# A minibinder against an actinomycete AMP-binding protein

Target, an AMP-binding protein from Actinomycetes (possibly one domain of it): MPRRTALRLPDKVGIVDGDLRLTFAAFDDLVDRTAAALVDAGLATGDRLALLSHNCWQFAVLDFATARAGVVLVPVNFMLRPEEIAFILDHSEASAFVVEAALTDVADKALAASAGSVRHRVAIGGAPSGWDDVAACSTTRPGRPTYRWRTTTRCG

Starting binder, 74 residues: GRLRFYPSDSNYVSQRLEFDDDDDDDLVDYFARLERKMPYFSNDGSIQPAKVKVSRENGKRVLEFSYPFYVPRQ

Structure prediction before any mutation:
């Protein structure tokens, strides 16, 4: 278990996104917790996680967390139409679909047009009906929330 | 000093880390090594590592790791 990462990373601000400030140590801990949450959700090594979002700190956390969990990132262009997104979901056989809250309407249409490989639907920055909130997923460990994903800073 | 995440252009997703002058080489190397383990699903159905670029901008060391957005075939 490479559980000494926090001891090797400084406790200084390393990640900035709008008003959000994360130290290198806090960022690494959040990545580690997110990777654990992916495994706990049942994602196996080699599974695909599609990500439909503008670039933001949550995108970066998932980028590193999927790598740490052995999950393959499928970065979906946020300018695509629902039928194009559905093709990507089917071609990659994505198990999970993580979507920024502002794009969940497009994502719902894409899911309706897809073959149905997606087992987990997670929203960043607020979860509408039918979507899990990424903040809840990242804090599923009992009694150990060190950072909440939910923030006032919008993705993008 | 601080590190920032910047929007990528419409063709690429890019994560850019700007390191302060007092950030040591071990910290920079740690993040650079993580890039080699960031697989993405590419347009041809293969799994590829993210591309890593190391540069210096305005006196700061910069790591940029990027990969293209998936674009469906016509």
């Amino acid at each position: 278990m490479p559980r000494r990462t926090a001891l090797r990373l400084p406790d200084k601000v390393g990640i900035v996104d709008g008003d959000l400030r994360l130290t290198f140590a806090a960022f690494d801990d959040l990545v580690d917790r997110t990777a654990a949450a992916l495994v706990d959700a049942g994602l196996a090594t080699g599974d695909r996680l599609a990500l439909l979002s503008h670039n933001c700190w949550q995108f970066a956390v998932l980028d590193f967390a999927t790598a740490r969990a052995g999950v393959v990132l499928v970065p979906v262009n946020f300018m695509l139409r629902p039928e194009e997104i559905a093709f990507i979901l089917d071609h990659s056989e994505a198990s999970a679909f993580v979507v920024e809250a502002a794009l969940t309407d497009v994502a719902d249409k894409a899911l309706a047009a897809s073959a149905g490989s997606v087992r987990h639907r997670v929203a960043i920055g607020g979860a509408p009906s039918g979507w899990d909130d990424v903040a809840a997923c990242s804090t599923t460990r009992p009694g150990r929330p060190t950072y909440r994903w939910r923030t006032t800073t919008r993705c993008g | 000093g601080r590190l920032r995440f910047y929007p990528s252009d419409s063709n690429y997703v890019s994560q850019r880390l700007e390191f302060d002058d007092d950030d040591d080489d071990d910290l920079v190397d740690y993040f650079a090594r993580l890039e080699r383990k960031m697989p993405y699903f590419s347009n041809d159905g293969s799994i590829q590592p993210a591309k890593v670029k190391v540069s210096r901008e305005n006196g700061k060391r910069v790591l940029e790791f990027s990969y293209p957005f998936y674009v469906p075939r016509q």

The target's site includes one strand around I15, another running through V72 to P75, and the loop from V76 to M79. Helices contribute F24, D28, F59, A60, D63, F64, I88 and H91. Structures and effects on binding all come from computer prediction, with nothing measured.

Each variant is built on and compared with the running best, initially the starting binder. Mutations are always in the binder.

## Helix 1 and the strands

E35->D shortens a helix 1 side chain that only grazes target F64. Computed binding stays about level, and the mutation is not kept. D35 has no steady partner and binder R2 loses target V16, apparently at little cost.

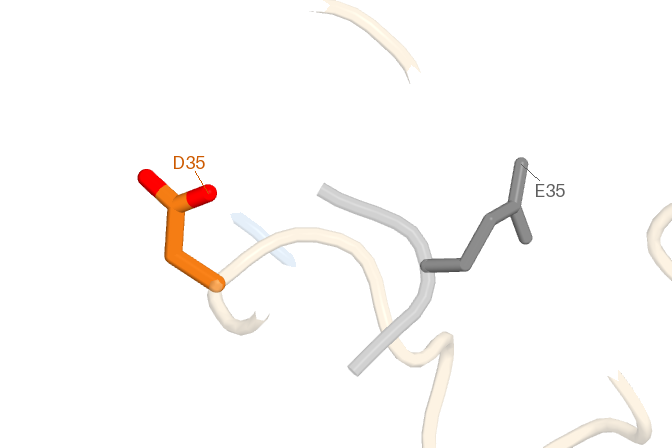
E35->D, with the old binder laid onto the new pose and no target residue close enough to draw; close-ups show old side chains gray, new ones orange and target residues blue. Only one of the repeated predictions is pictured each time, with dashes for its possible hydrogen bonds; a bond that most other predictions lack is treated as absent in the text.

G1->V + Q15->S + I47->W + Y70->H spans the binder. G1 skims target V13, Q15 hydrogen-bonds to target N55 and touches A60, and I47 rests on target V72. Y70 pairs backbones with target P75, contacts I88 and hydrogen-bonds to H91. Computed binding goes down. The variant has no reliable placement, and no single mutation can be blamed.

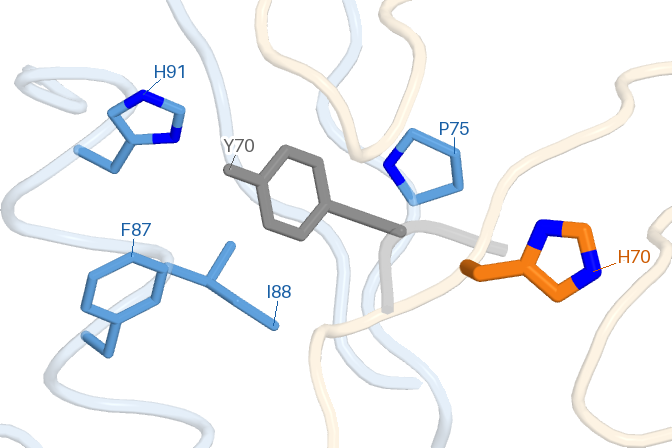
Y70->H, with the variant laid onto the earlier pose, beside target P75, F87, I88 and H91.

S14->V alters a strand 2 residue whose backbone hydrogen-bonds to target N55. Computed binding hardly moves, so S14 stays. Valine makes the same bond, which needs no particular side chain.

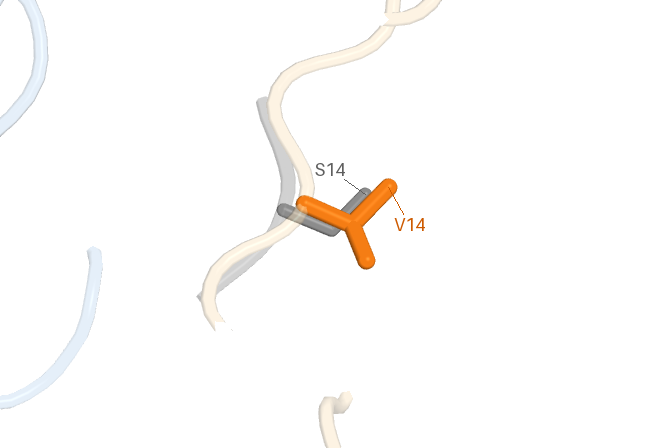
S14->V, with no target residue close enough to draw.

Y67->I replaces a ring that lies against target F59, D63, L73 and P75 and hydrogen-bonds to D63. Computed binding is about the same, and tyrosine stays. Isoleucine only brushes F59, D63 and P75, while the binder's nearby loop loses a bond to target H91 and a contact with F87. The contacts do not explain this tolerance.

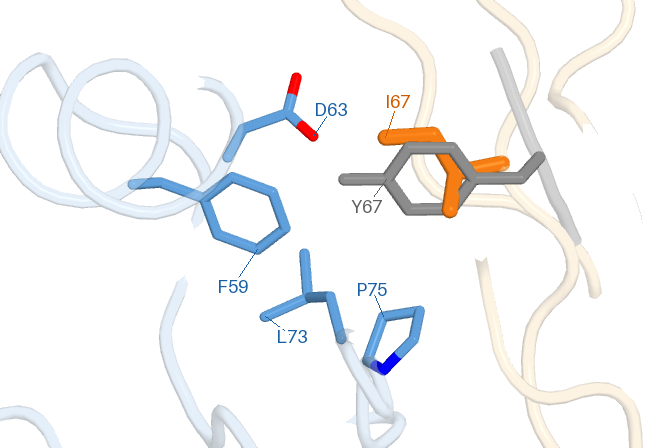
Y67->I among target F59, D63, L73 and P75.

In R2->Y + K37->Y + M38->N + F41->H, the original R2 touches target V16, K37 has no steady partner, and M38 meets target D63, F64 and A67. F41 pairs backbones with target L73 and contacts V74, H91 and S92. Computed binding goes down sharply, with no dependable pose. Making two hydrophobic contacts polar is a plausible cause, though neither change is tested alone.

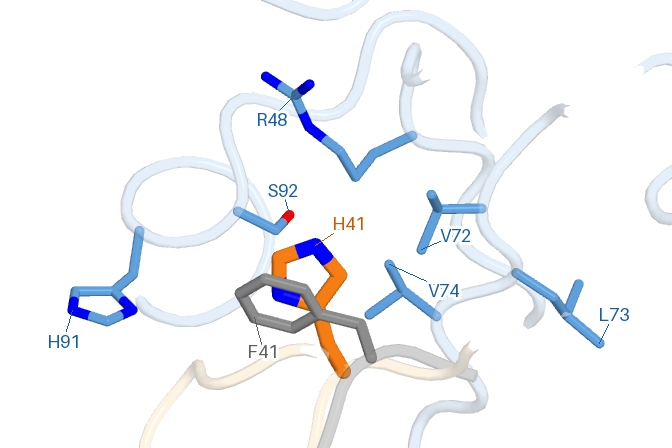
F41->H near target R48, V72, L73, V74, H91 and S92.

I47->G removes the strand 4 side chain resting on target V72. Computed binding goes down steeply, and the binder's placement becomes uncertain. Glycine gives up a hydrophobic contact and is a poor strand former, so both the interface and the binder's own sheet may suffer.

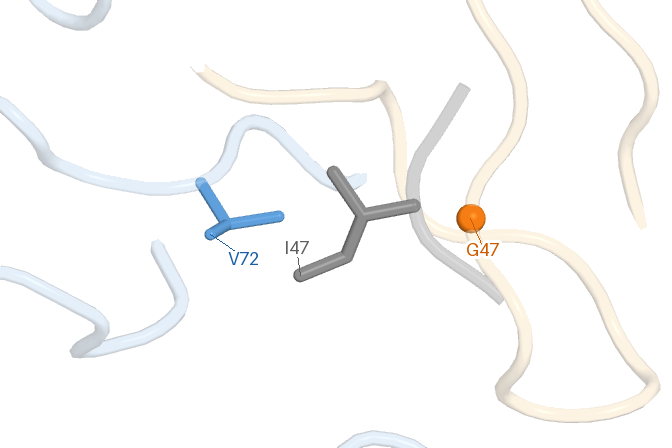
I47->G beside target V72.

Y30->F takes the hydroxyl from a helix 1 residue that touches target L9 and hydrogen-bonds to D28. Computed binding goes down, and no trustworthy pose emerges. Since the ring remains, the likely loss is the hydroxyl's bond to the D28 carboxylate.

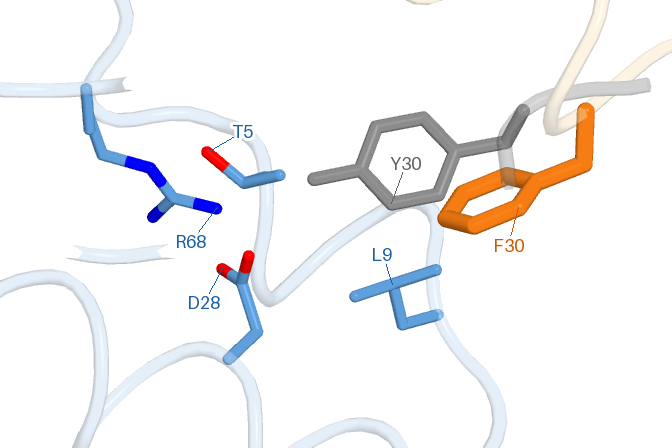
Y30->F, with the variant laid onto the earlier pose, near target T5, L9, D28 and R68.

P39->L changes a strand 3 residue that pairs backbones with target L73. There is no real change in computed binding, and proline stays. Leucine preserves the pairing, probably the main role of this position, although binder M38 loses target A67.

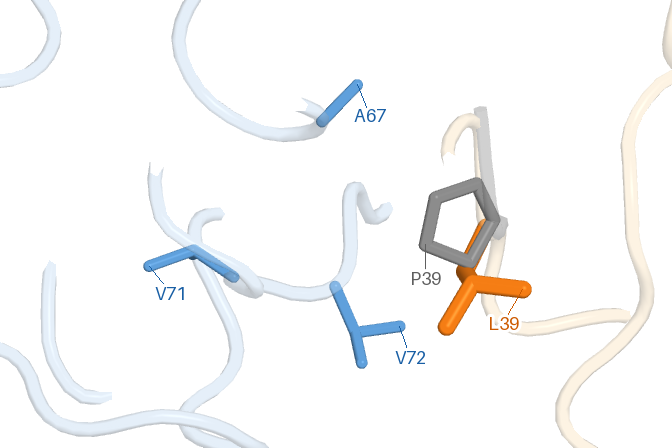
P39->L near target A67, V71 and V72.

## The loops and the target's central helix

F19->Y + Y30->F + Y70->A + P72->N affects F19, which lies on target F24, and Y30, which meets target L9 and D28. Y70 engages target P75, I88 and H91, while P72 sits against target L80, E84, F87 and I88. Computed binding goes down by a wide margin, leaving the pose unresolved. Y30->F is already costly alone, and stripping hydrophobic bulk from the loop may add to the damage.

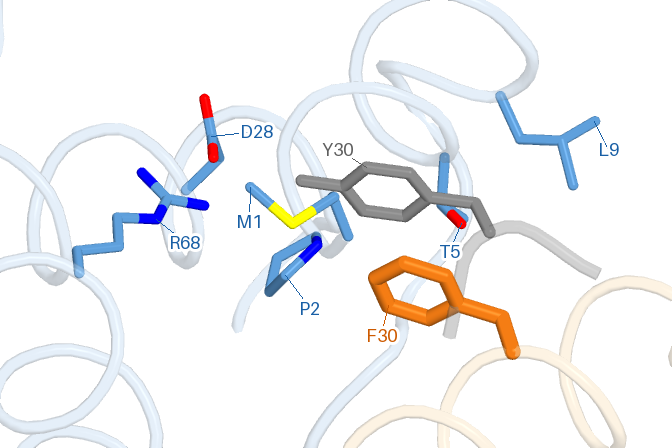
Y30->F with target residues including T5, L9, D28 and R68.

F5->S + P7->S + S8->T + Y40->F comes next. F5 contacts target I15 and A60, P7 has no steady partner, S8 grazes target N55, and Y40 skims target V72, L73 and P75. Computed binding goes down, without a credible pose. F5 has the firmest contacts of the four, making its lost ring a suspect, but the effects cannot be separated.

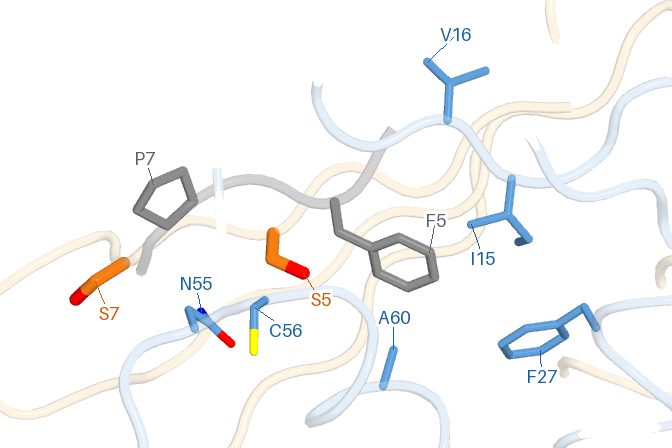
F5->S and P7->S near target I15, V16, F27, N55, C56 and A60.

Before S10->P + Q15->F + E35->A + F69->Y, the S10 backbone bonds to target N77, Q15 engages target N55 and A60, and E35 brushes target F64. F69 lies along target P75 to F78. Computed binding goes up, and all four mutations enter the running best.

P10 keeps the backbone bond and adds target M79. F15 trades a hydrogen bond for packing against target N55, F59 and A60. A35 and Y69 touch what their predecessors did, while binder L3 loses its pairing with target G14 and M38 loses target A67. Added hydrophobic contact at 10 and 15 could explain the gain, but neither is isolated.

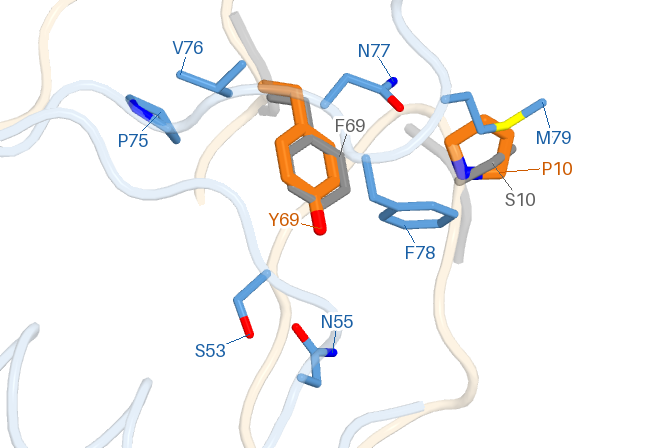
F69->Y and S10->P around target N55 and P75 to M79.

M38->I changes a loop residue lying against target D63 and F64. Computed binding goes up, making this the running best. Isoleucine has the same partners, and binder A35 now settles against F64, although Y70 loses its bond to target H91. A stiffer, branched hydrophobic side chain may seat this region better.

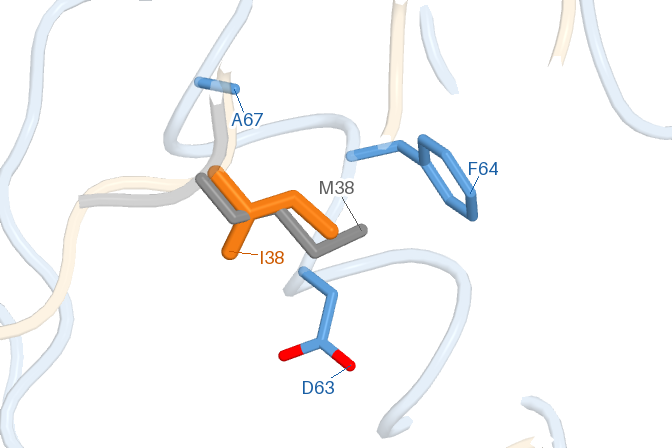
M38->I beside target D63, F64 and A67.

Y69->F reverts a ring that currently touches target P75, V76 and N77. Computed binding holds steady, so Y69 remains. Phenylalanine keeps those contacts and adds target F78, and binder S14 regains its bond to target N55. The hydroxyl seems dispensable, which suggests that the earlier four-mutation gain arose elsewhere.

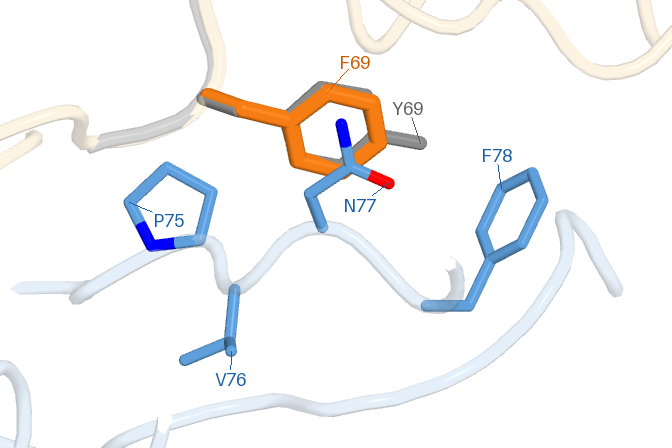
Y69->F along target P75, V76, N77 and F78.

## The rim and the aromatic contacts

D26->L replaces a helix 1 residue at the edge of target L7. Computed binding is essentially unchanged, and D26 stays. Leucine also just grazes L7, probably too lightly for its hydrophobicity to matter.

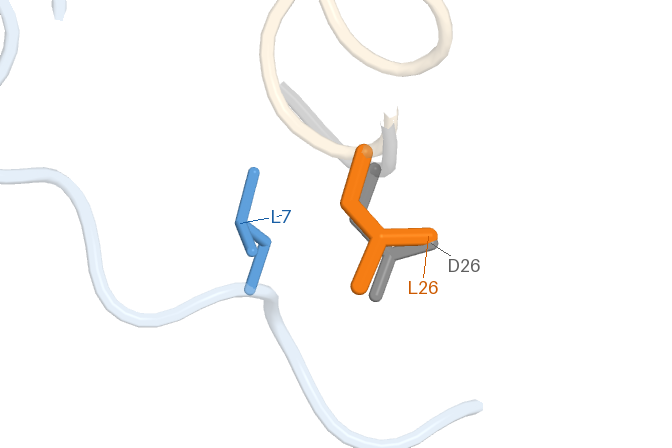
D26->L beside target L7.

F5->L + F15->I + F41->M + Y70->I makes four aromatic residues aliphatic. F5 now contacts target D17, N55, C56 and W57, and F15 covers target N55, F59 and A60. F41 meets target R48, V72, V74 and S92, and Y70 meets target V74 and I88. Computed binding goes down.

L5 loses target N55, I15 retains only target A60, M41 loses target V72, and I70 exchanges target V74 for P75. The backbone pairings at 41 and 70 survive, so reduced side-chain coverage is the likely cause, though each position's share is unknown.

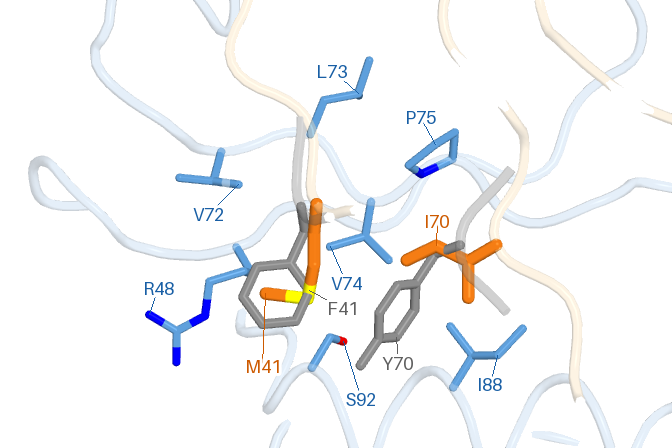
F41->M and Y70->I near target R48, V72 to P75, I88 and S92.

Y70->R puts a charge in place of the ring that touches target V74 and I88, at a position backbone-paired with target P75. Computed binding goes down heavily. Arginine keeps the pairing and I88, and even adds hydrogen bonds to target N77 and H91. However, it loses V74, and binder P72 shifts from target F87 and I88 to L80 and E84, as it does in the variant containing I70. Tyrosine probably fills this hydrophobic patch and positions the loop in a way the extra bonds cannot replace.

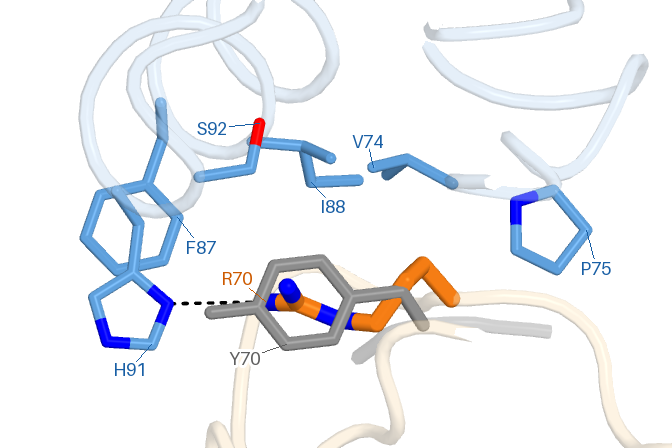
Y70->R among target V74, P75, F87, I88, H91 and S92.

S8->Y enlarges a loop residue that currently touches target F78. Computed binding goes up, and Y8 joins the running best. It hydrogen-bonds to target N77 and spreads across N77, F78 and M79. Binder L3 also gains backbone pairing with target V16, and P72 reaches target H91. A large ring with a polar tip appears well matched to this partly polar, partly hydrophobic target loop.

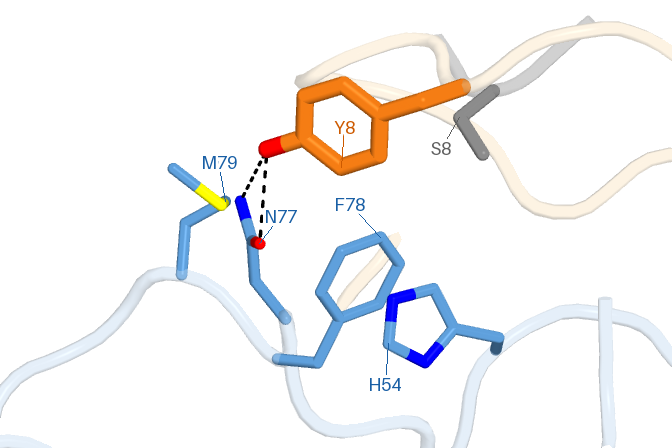
S8->Y near target H54, N77, F78 and M79.

R2->Y changes a strand 1 residue now in only faint contact with target G14 and V16. Computed binding stays much as it was, and R2 is retained. Tyrosine rests on V16 and binder F5 gains contact with target W57, but binder L3 loses its pairing with V16. These changes may cancel.

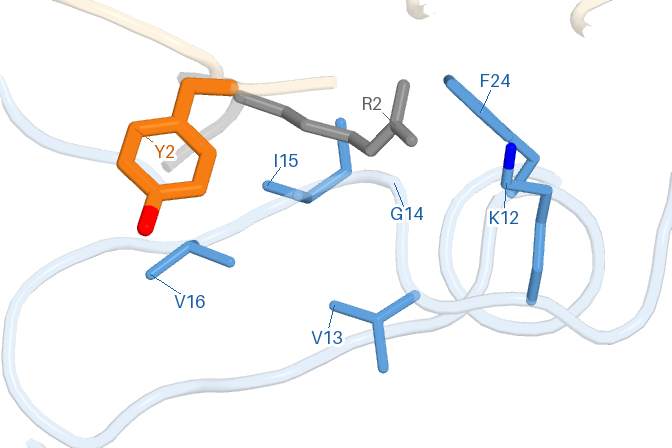
R2->Y near target K12 to V16 and F24.

F65->W enlarges a strand 6 ring lying against target D63 and F64. Computed binding goes up, and the variant becomes the running best. Tryptophan keeps the F64 contact and hydrogen-bonds to D63. Its indole NH is the likely donor, offering the carboxylate a partner that phenylalanine lacks.

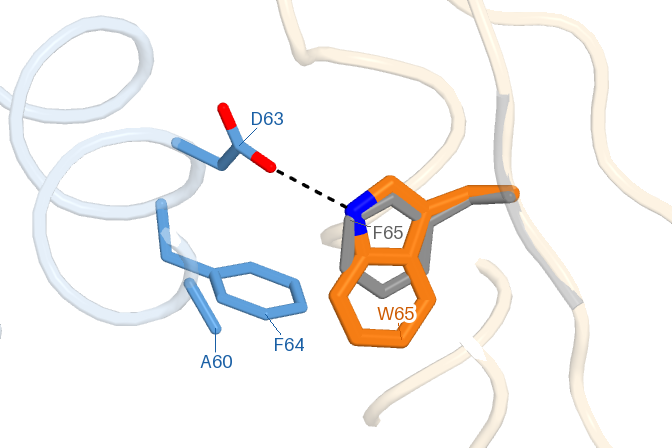
F65->W beside target A60, D63 and F64.

## The complex and the target's preferences

The best design overall carries S8->Y + S10->P + Q15->F + E35->A + M38->I + F65->W + F69->Y. Its computed binding is far above that of the start, and its interface is predicted with confidence.

Final binder: GRLRFYPYDPNYVSFRLEFDDDDDDDLVDYFARLARKIPYFSNDGSIQPAKVKVSRENGKRVLEWSYPYYVPRQ

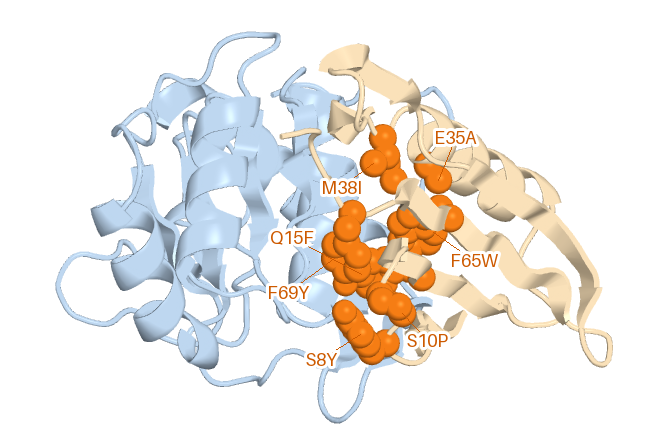
The whole final complex, with the target pale blue, the binder pale orange and side chains that differ from the start as orange spheres.

The predictions favor hydrophobic side chains, often rings, around a frame of backbone pairings with target G14, V16, L73 and P75. Single mutations give the firmest support for binder Y70 against target V74 and I88, I47 against target V72, and branched I38 against target F64. They also favor rings that can hydrogen-bond: binder Y8 to target N77, Y30 to target D28, and W65 to target D63. Binder F5, P10, F15 and F41 look useful, but that evidence comes only from combined mutations.

Binder positions 2, 14, 26, 35, 39, 67 and 69 tolerate the single substitutions tried, with little change in computed binding. The predictions argue against glycine at 47, removing the hydroxyl at 30, arginine at 70, and replacing several interface rings at once with smaller or more polar side chains.